# Shaping an antibody against an MGMT family protein

Let's begin with the surface our antibody covers. On this MGMT family protein from Acetobacteraceae, it is a loop rich in acidic side chains, flanked by helices of mixed charge, with a tryptophan on a neighbouring loop.

Here is the target: MPTKRKLAPTAPAQADEAIAAICAVVRGIPKGWVATYGQVAAMAGLPRRARLVGHVLQHLDPAIKIPWHRVVNAKGEVSYTQSRNGGDALQQRLLEKEGIEFDDNNRFNLERFRWHG

And here is the starting antibody Fv: VH: EVQLLESGGGLVQPGGSLRLSCAASGFDVEKKRMMWVRQAPGKGLEWVSGISRYSAKTVYADSVKGRFTISRDNSKNTLYLQMNSLRAEDTAVYYCAYYSQNVSRNRETVIWGQGTMVTVSS VL: DIQMTQSPSTLSASVGDRVTITCRASQSILSFLAWYQQKPGKAPKLLIYKASNLQSGVPSRFSGSGSGTEFTLTISSLQPDDFATYYCQQYHRDYTFGQGTKVEIK

A model of the two together, with the target as the first chain:
């Protein structure tokens, strides 16, 4: 049933549900594939909330072990994630070990590696 | 000018070993995706192995997995294929190649060496 | 584990003919297909990448089309220099070549 309850979370319990939904989608991204922030948002039931996905992953509890590195921007770039203090380099290294092929400008073909959901 | 020159082919008995070399000039071998492709006499092309830039990942065709090892020596700007436990079906011309792309300009290129012949025969 | 099947295996044509070669993938490769030309004793030469993009220096009589599982290489007016074997290759996942199509001049 579509309801107004699909609007943005406004309370701490609703925010926890959004975080859990985002993490569940990200856990489902298979090795060797990537998803955009917008794709993760839509699959989590939060359409048009790509910035919320970015915020959640940026501030994710380090004890939560999910393949956050498989979430990229719509240009096929490793996006700002943890921090420039090695976060970008780590994400790129993890993706390369999974078979994502970067060019000399540290870009990859998003269409080629994009997960279908 | 980009050039690739394979060497190290020859005649070897089944069960033997051989190391192929691919000397590169005009680019840094470390910075490119490199691969080996082979072609048995009278037959089609078969991809054998690849190595990502900066050696982050190596991949192998099922037919050679566990027997062949792709590697590179960046100080010599050279790609290698170590072939162990050779079989008659490994007889082929072996080409090295490099793949280059520019994603934002939508351009791709592949440069091939001239090949080196490996014959596995009793 | 994507299988690539080319047809025909051999094709006889005359100079000036329109030549069409088909390549089928066992599963979708989107548009990540390359076409190569190879002459006897020579390394392959890249003609087309991403199904339809003509490589620099390749004559405009060559064209490619298709997406998903079915792809076509077309030579609009066959020239003597086009007598060769043609291979498709997918590079969506791993790298797999088709079996080749030999184009013979009649």
């Amino acid at each position: 049933m579509p309801t107004k309850r699909k609007l943005a979370p406004t309370a701490p319990a609703q925010a926890d549900e959004a975080i859990a939904a985002i993490c569940a989608v990200v856990r489902g991204i298979p090795k060797g594939w990537v998803a955009t922030y917008g794709q993760v948002a839509a699959m989590a039931g939060l359409p048009r909330r790509a910035r919320l996905v970015g915020h959640v992953l940026q501030h994710l509890d380090p004890a939560i072990k999910i393949p956050w590195h498989r979430v990229v921007n719509a240009k096929g770039e490793v996006s700002y994630t943890q921090s420039r203090n090695g976060g970008d380099a780590l994400q790129q290294r993890l993706l390369e070990k999974e078979g994502i092929e970067f060019d000399d400008n540290n870009r990859f073909n998003l269409e080629r590696f994009r997960w279908h959901g | 000018e980009v050039q690739l020159l394979e060497s190290g082919g020859g005649l070897v008995q089944p069960g033997g070993s051989l190391r192929l070399s691919c000397a590169a000039s005009g680019f840094d071998v470390e910075k490119k995706r490199m691969m080996w492709v082979r072609q048995a006499p009278g037959k089609g092309l078969e991809w054998v192995s690849g190595i990502s830039r900066y050696s982050a990942k190596t991949v192998y065709a099922d037919s050679v997995k566990g027997r062949f090892t792709i590697s590179r020596d960046n100080s010599k700007n050279t790609l290698y294929l170590q072939m162990n436990s050779l079989r008659a079906e490994d007889t082929a011309v072996y080409y090295c190649a490099y793949y280059s792309q520019n994603v934002s300009r939508n351009r791709e290129t592949v440069i091939w060496g001239q090949g080196t012949m490996v014959t596995v025969s009793s | 584990d994507i299988q690539m099947t080319q047809s025909p295996s051999t094709l006889s044509a005359s100079v000036g003919d329109r030549v069409t070669i088909t390549c089928r993938a066992s599963q979708s490769i989107l548009s990540f297909l390359a076409w190569y030309q190879q002459k006897p004793g020579k390394a392959p030469k890249l003609l087309i990448y991403k199904a339809s993009n003509l490589q620099s220096g390749v004559p405009s009589r060559f064209s490619g089309s298709g997406s998903g599982t079915e792809f076509t290489l077309t030579i609009s007016s066959l020239q003597p220099d086009d007598f060769a074997t043609y291979y498709c290759q997918q590079y969506h996942r791993d790298y797999t070549f088709g079996q080749g199509t030999k184009v013979e001049i009649k």

Numbering runs sequentially along each chain. Every structure and binding effect we discuss is computed, and none is measured.

## Trial 1: light-chain Tyr95Arg

Grafting light-chain Tyr95Arg onto the starting design leaves its predicted grip about the same. The tyrosine, in CDR-L3, hydrogen-bonds to target Glu101. Arginine makes that a salt bridge but sits near target Arg112, so attraction and repulsion may cancel. Contacts shift elsewhere too: CDR-H3 gains hydrogen bonds to target Asp104, while heavy-chain Arg53 loses its bridge to target Glu96. The start remains the running best.

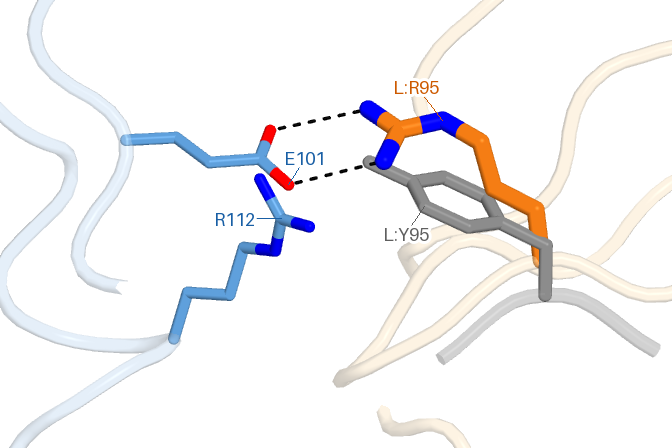
Light-chain Tyr95Arg, with the old side chain gray, the new one orange, and target Glu101 and Arg112 blue. In every panel, a dashed line is a polar contact in that particular model; the discussion ignores those that don't recur across predictions.

## Trial 2: heavy-chain Asn102Arg, light-chain Tyr91Met/Arg93Gln/Tyr95Ser

Incorporating heavy-chain Asn102Arg and light-chain Tyr91Met/Arg93Gln/Tyr95Ser is predicted to reduce affinity sharply. The original CDR-L3 residues hydrogen-bond to target Arg112, Gly32 and Glu101, respectively, while the asparagine only grazes the surface. The variant cannot be placed reliably, so disruption of those bonds is only an inference.

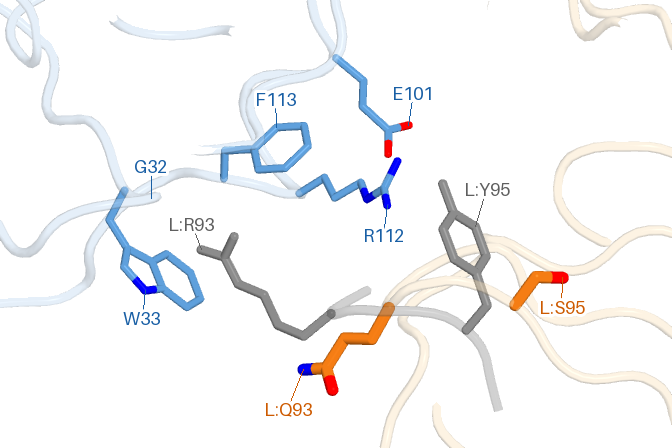
Light-chain Arg93Gln/Tyr95Ser with target Gly32, Trp33, Glu101 and Arg112.

## Trial 3: heavy-chain Tyr99Arg, light-chain Phe32Asn/Tyr91Asp/His92Thr

After heavy-chain Tyr99Arg and light-chain Phe32Asn/Tyr91Asp/His92Thr, the binder is expected to bind far more loosely. The phenylalanine, in CDR-L1, lies against target Asn109, Glu111 and Arg112. A small polar asparagine may be a poor replacement for that broad face, though we have no trustworthy structure to check.

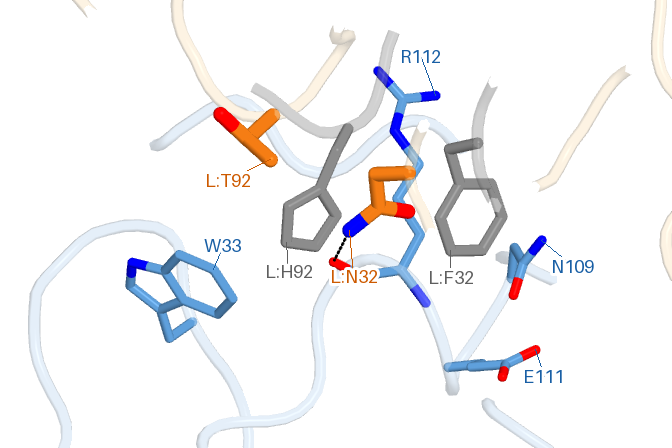
Light-chain Phe32Asn/His92Thr beside target Trp33, Asn109, Glu111 and Arg112.

## Trial 4: heavy-chain Tyr99Arg

Grafting heavy-chain Tyr99Arg alone onto the running best leaves its modelled grip essentially unchanged. This CDR-H3 tyrosine only brushes target Glu101, and arginine finds no lasting partner. That points toward the light-chain substitutions as the source of the previous loss.

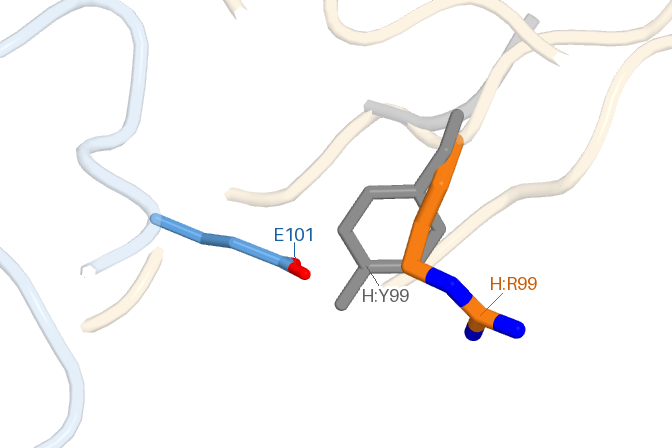
Heavy-chain Tyr99Arg with target Glu101.

## Trial 5: heavy-chain Arg33Leu/Lys57Tyr/Tyr99Trp, light-chain Tyr91Phe

Incorporating heavy-chain Arg33Leu/Lys57Tyr/Tyr99Trp and light-chain Tyr91Phe is not expected to alter affinity appreciably. Leucine gives up CDR-H1's salt bridge to target Glu101, the new tyrosine touches only target Gly99, and tryptophan finds no partner. Phenylalanine keeps the backbone hydrogen bond to target Arg112, which needs no side-chain hydroxyl. The salt bridge seems dispensable in this combination.

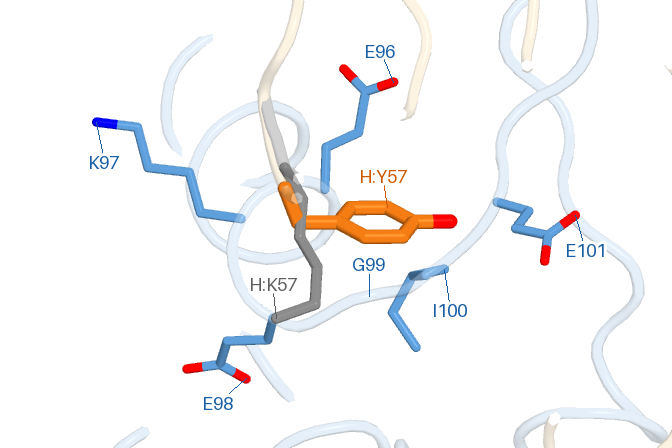
Heavy-chain Lys57Tyr alongside the target stretch from Glu96 to Glu101.

## Trial 6: heavy-chain Lys57Val

After heavy-chain Lys57Val, the binder is predicted to bind much as before. The lysine, in CDR-H2, stretches along target Lys97, Glu98 and Gly99, whereas the shorter valine reaches only Lys97. Neither length nor positive charge appears essential here.

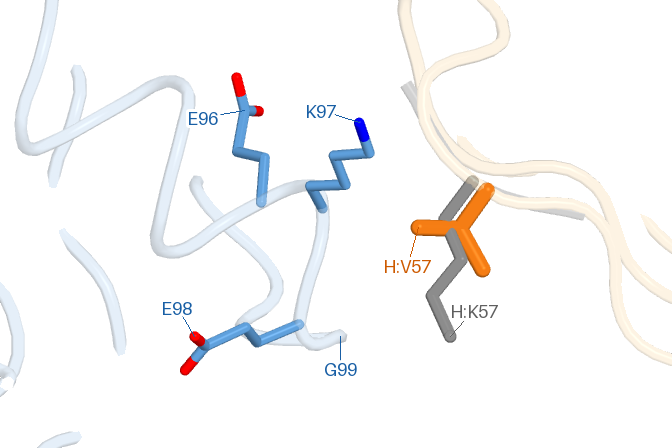
Heavy-chain Lys57Val next to target Glu96, Lys97, Glu98 and Gly99.

## Trial 7: heavy-chain Val103Tyr, light-chain Phe32Ser/Arg93Tyr/Tyr95Asn

Grafting heavy-chain Val103Tyr and light-chain Phe32Ser/Arg93Tyr/Tyr95Asn onto the running best greatly loosens its predicted grip. The valine, in CDR-H3, nestles against target Asp103, Arg107 and Phe108, and its backbone hydrogen-bonds to that aspartate. Each replaced light-chain residue also touches the target. With both chains disturbed and no dependable pose, we cannot apportion the loss.

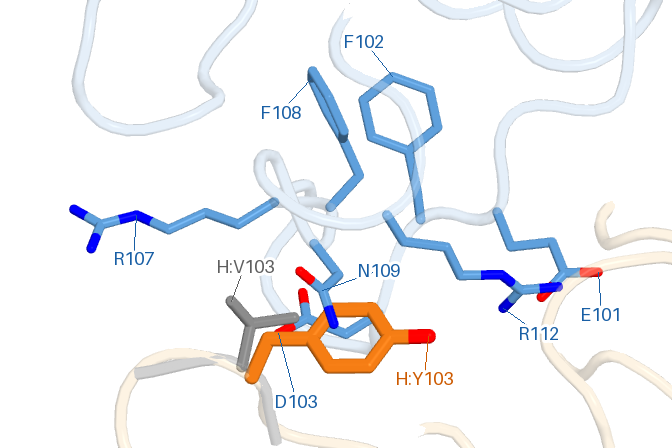
Heavy-chain Val103Tyr among target Phe102, Asp103, Arg107 and Phe108.

## Trial 8: heavy-chain Lys57Tyr/Val103Tyr, light-chain Tyr91Phe/Arg93Glu

Incorporating heavy-chain Lys57Tyr/Val103Tyr and light-chain Tyr91Phe/Arg93Glu is predicted to reduce affinity. Heavy-chain Tyr103 keeps the valine's contacts and adds target Phe102, so a ring can fit. Light-chain Glu93, however, loses the arginine's hydrogen bond to the target Gly32 backbone and its contact with target Trp33. That is a plausible cause, since glutamate cannot donate such a bond and the other two substitutions appear in the neutral trial 5, but it is not isolated.

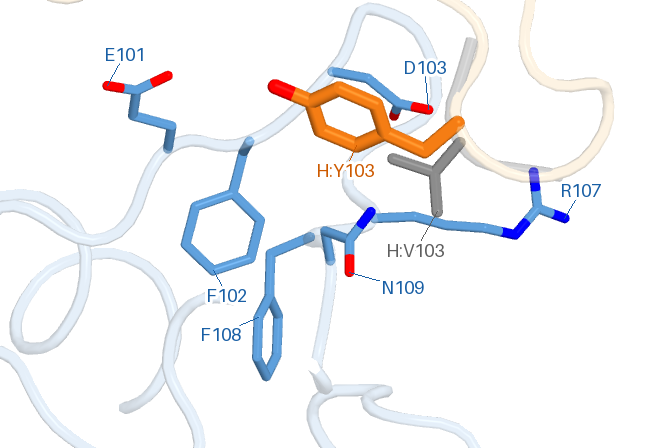
Heavy-chain Val103Tyr with target Phe102, Asp103, Arg107 and Phe108.

## Trial 9: heavy-chain Arg53Val/Val103Ile, light-chain Phe32Ile/Tyr95Glu

After heavy-chain Arg53Val/Val103Ile and light-chain Phe32Ile/Tyr95Glu, predicted binding is much weaker. Consider what this CDR-H2 arginine does on the target: it forms a salt bridge with Glu96, rests against Phe102, and hydrogen-bonds to Asn106 and the Asp103 backbone. Valine offers none of that polar chemistry. Light-chain Glu95 might also repel target Glu101, though the variant's placement is uncertain.

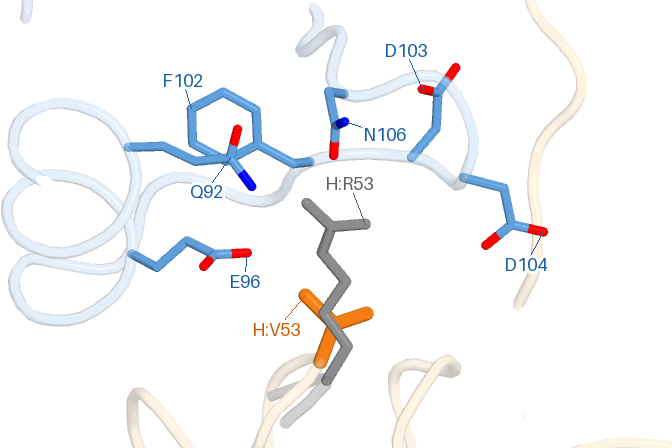
Heavy-chain Arg53Val, laid onto the earlier design's pose, with target Glu96, Phe102, Asp103 and Asn106.

## Trial 10: heavy-chain Arg53Ile/Val103Ala, light-chain Tyr91His/Arg93Met

Grafting heavy-chain Arg53Ile/Val103Ala and light-chain Tyr91His/Arg93Met onto the running best severely loosens its computed grip. Both arginines give way to nonpolar side chains unable to reproduce their hydrogen bonds, and alanine offers target Arg107 and Phe108 less surface. Any of these could matter, but no reliable complex emerges to tell us.

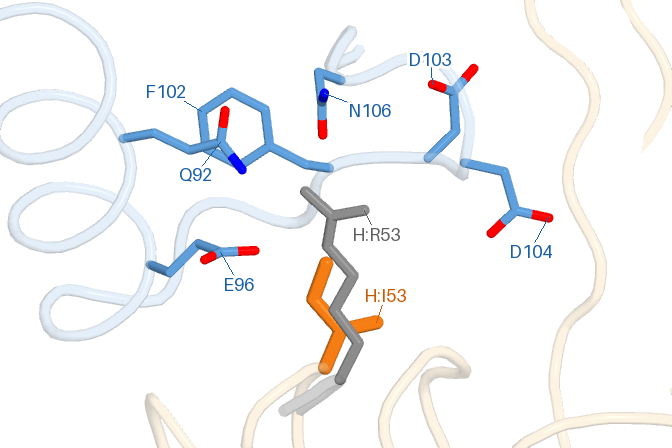
Heavy-chain Arg53Ile, overlaid on the earlier design's pose, with target Glu96, Phe102, Asp103 and Asn106.

## Trial 11: light-chain His92Tyr

Incorporating light-chain His92Tyr is predicted to boost affinity. The histidine, in CDR-L3, hardly reaches target Arg112. Tyrosine settles against both that arginine and target Trp33, and its backbone hydrogen-bonds to the arginine. A larger aromatic ring suits such flat neighbours and probably fills space that histidine leaves open. Here we can credit a single substitution, and this design becomes the running best.

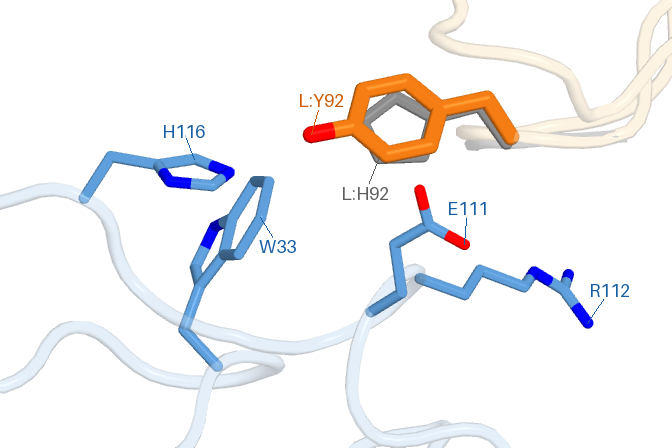
Light-chain His92Tyr with target Trp33, Glu111, Arg112 and His116.

## Trial 12: heavy-chain Ala56Asp/Lys57Tyr, light-chain Tyr91Gln/Tyr92Trp

After heavy-chain Ala56Asp/Lys57Tyr and light-chain Tyr91Gln/Tyr92Trp, the binder is predicted to bind more loosely than the new running best. The alanine, in CDR-H2, touches target Glu96 and Lys97. Aspartate holds neither, while the other replacements preserve their positions' contacts. We may suspect that a negative charge is unwelcome beside target Glu96.

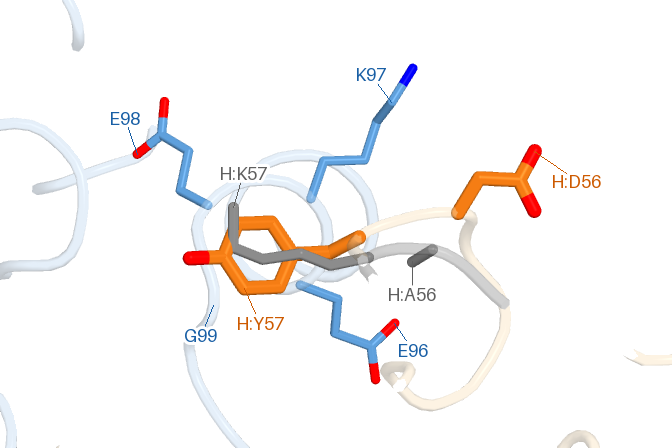
Heavy-chain Ala56Asp/Lys57Tyr beside target Glu96, Lys97, Glu98 and Gly99.

## Trial 13: heavy-chain Asp28Thr/Arg33Ala/Ala56Leu/Gln101Glu

Grafting heavy-chain Asp28Thr/Arg33Ala/Ala56Leu/Gln101Glu onto the running best leaves its predicted grip much the same. Leucine keeps target Glu96 and Lys97 and reaches along the helix to Arg93. Against that, alanine forfeits the salt bridge to target Glu101, and the new glutamate loses glutamine's hydrogen bond to that residue's backbone. Light-chain Tyr92 also loses its backbone bond, while heavy-chain position 28 stays unengaged. Gains and losses may balance, and we carry none of these substitutions forward.

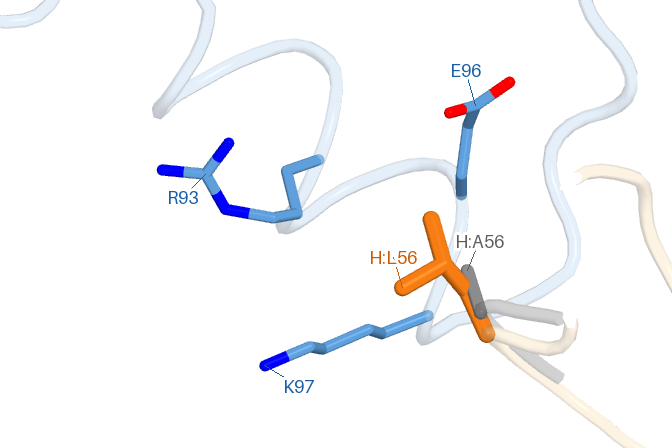
Heavy-chain Ala56Leu with target Arg93, Glu96 and Lys97.

## Trial 14: heavy-chain Lys57Glu/Val103Trp, light-chain Leu30Glu/Phe32Trp

Incorporating heavy-chain Lys57Glu/Val103Trp and light-chain Leu30Glu/Phe32Trp is expected to cut affinity steeply. The lysine lies against target Glu98 and the leucine against target Glu111, so both new glutamates could meet repulsion. The bulky tryptophans could also crowd the interface. Without a credible pose, both ideas remain conjecture.

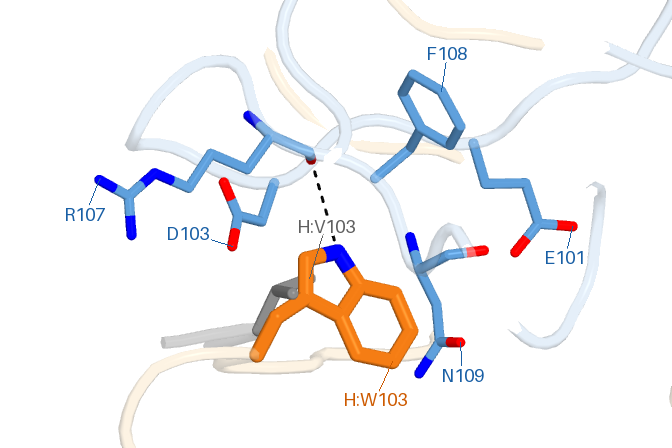
Heavy-chain Val103Trp among target Asp103, Arg107, Phe108 and Asn109.

## Trial 15: heavy-chain Lys32Ile/Arg53Tyr, light-chain Phe32Met/Tyr92Trp

After heavy-chain Lys32Ile/Arg53Tyr and light-chain Phe32Met/Tyr92Trp, the binder is expected to hold far more weakly. The heavy chain gives up the charges that pair with target Asp104 and Glu96, and the light chain loses the phenylalanine ring beside target Asn109. Poorer charge matching is a reasonable guess, although the new arrangement is unresolved.

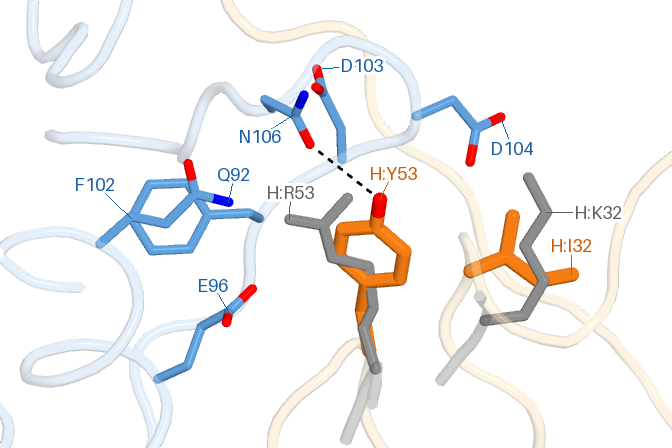
Heavy-chain Lys32Ile/Arg53Tyr with target Glu96, Phe102, Asp104 and Asn106.

## Trial 16: heavy-chain Arg33Tyr/Val103Ala, light-chain Tyr92Gly/Arg93Leu

Grafting heavy-chain Arg33Tyr/Val103Ala and light-chain Tyr92Gly/Arg93Leu onto the running best drastically loosens its modelled grip. Both residues that lean on target Trp33 are replaced, the valine shrinks, and the charge facing target Glu101 disappears. Lost packing may explain it, but the predicted complex is too uncertain to say.

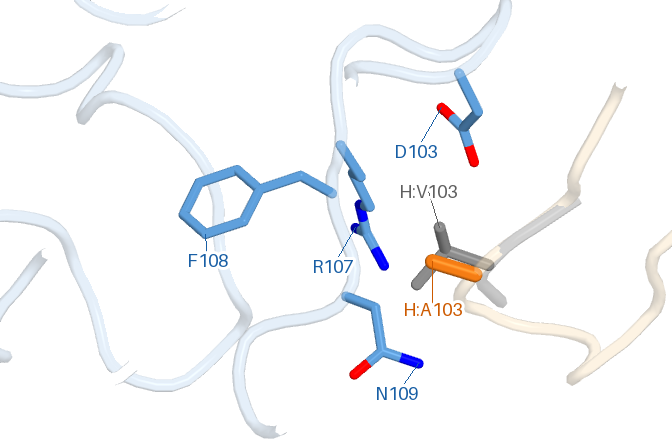
Heavy-chain Val103Ala beside target Asp103, Arg107, Phe108 and Asn109.

## Trial 17: heavy-chain Ala56Leu/Lys57Asn/Tyr99Arg/Gln101Glu

Incorporating heavy-chain Ala56Leu/Lys57Asn/Tyr99Arg/Gln101Glu is predicted to boost affinity, giving a new running best. Leucine again spans target Arg93, Glu96 and Lys97, and asparagine hydrogen-bonds to the target Lys97 backbone. Arginine now forms a salt bridge with target Glu101, despite the nearby positive charge of target Arg112. As in trial 13, the hydrogen bonds from heavy-chain Gln101 and light-chain Tyr92 are lost.

That neutral trial shares the leucine and glutamate but removes heavy-chain Arg33, and Tyr99Arg alone is neutral in trial 4. We can therefore credit only the combination.

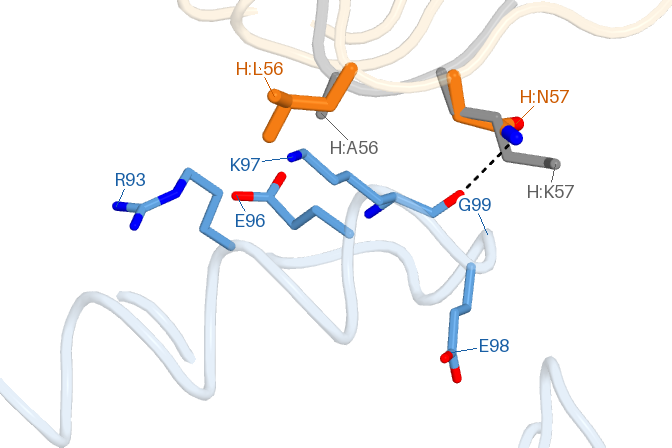
Heavy-chain Ala56Leu/Lys57Asn with target Arg93, Glu96, Lys97, Glu98 and Gly99.

## The resulting design and what the target favors

The overall best carries light-chain His92Tyr and heavy-chain Ala56Leu/Lys57Asn/Tyr99Arg/Gln101Glu. It is predicted to bind far better than the start, with a confidently modelled interface.

Here is its sequence: VH: EVQLLESGGGLVQPGGSLRLSCAASGFDVEKKRMMWVRQAPGKGLEWVSGISRYSLNTVYADSVKGRFTISRDNSKNTLYLQMNSLRAEDTAVYYCAYRSENVSRNRETVIWGQGTMVTVSS VL: DIQMTQSPSTLSASVGDRVTITCRASQSILSFLAWYQQKPGKAPKLLIYKASNLQSGVPSRFSGSGSGTEFTLTISSLQPDDFATYYCQQYYRDYTFGQGTKVEIK

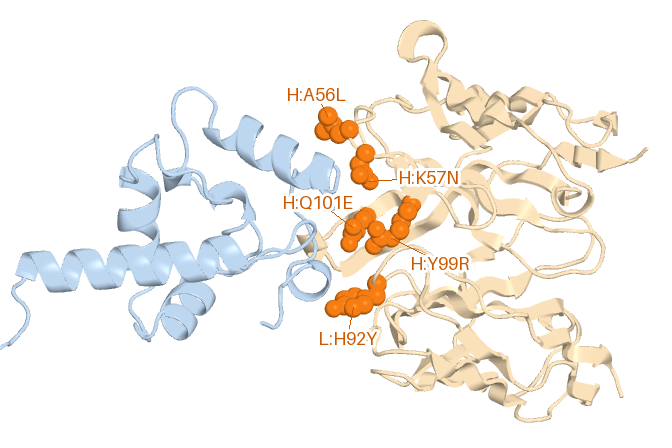
The whole final complex, with the target pale blue, the binder pale orange, and side chains that differ from the start as orange spheres.

So what does this target want? The predictions favor arginine at heavy-chain 53 to engage target Glu96 and the adjoining loop, and a compact hydrophobic valine at heavy-chain 103. On the light chain, they favor phenylalanine at 32 and arginine at 93, lying against target Arg112 and Trp33, respectively. Every variant that replaces one of these is predicted to fare worse, though each also carries other substitutions.

The cleanest evidence supports tyrosine at light-chain 92, against target Trp33 and Arg112. On the heavy chain, the predictions also favor a nonpolar leucine at 56, a hydrogen-bonding asparagine at 57 and a positive arginine at 99, taken together with glutamate at 101. Heavy-chain 33 and 57 tolerate some change, as does light-chain 91, which bonds through its backbone.

Finally, the predictions suggest avoiding acidic side chains at heavy-chain 56 and light-chain 93, loss of the packing around target Trp33, and replacement of several anchoring residues at once.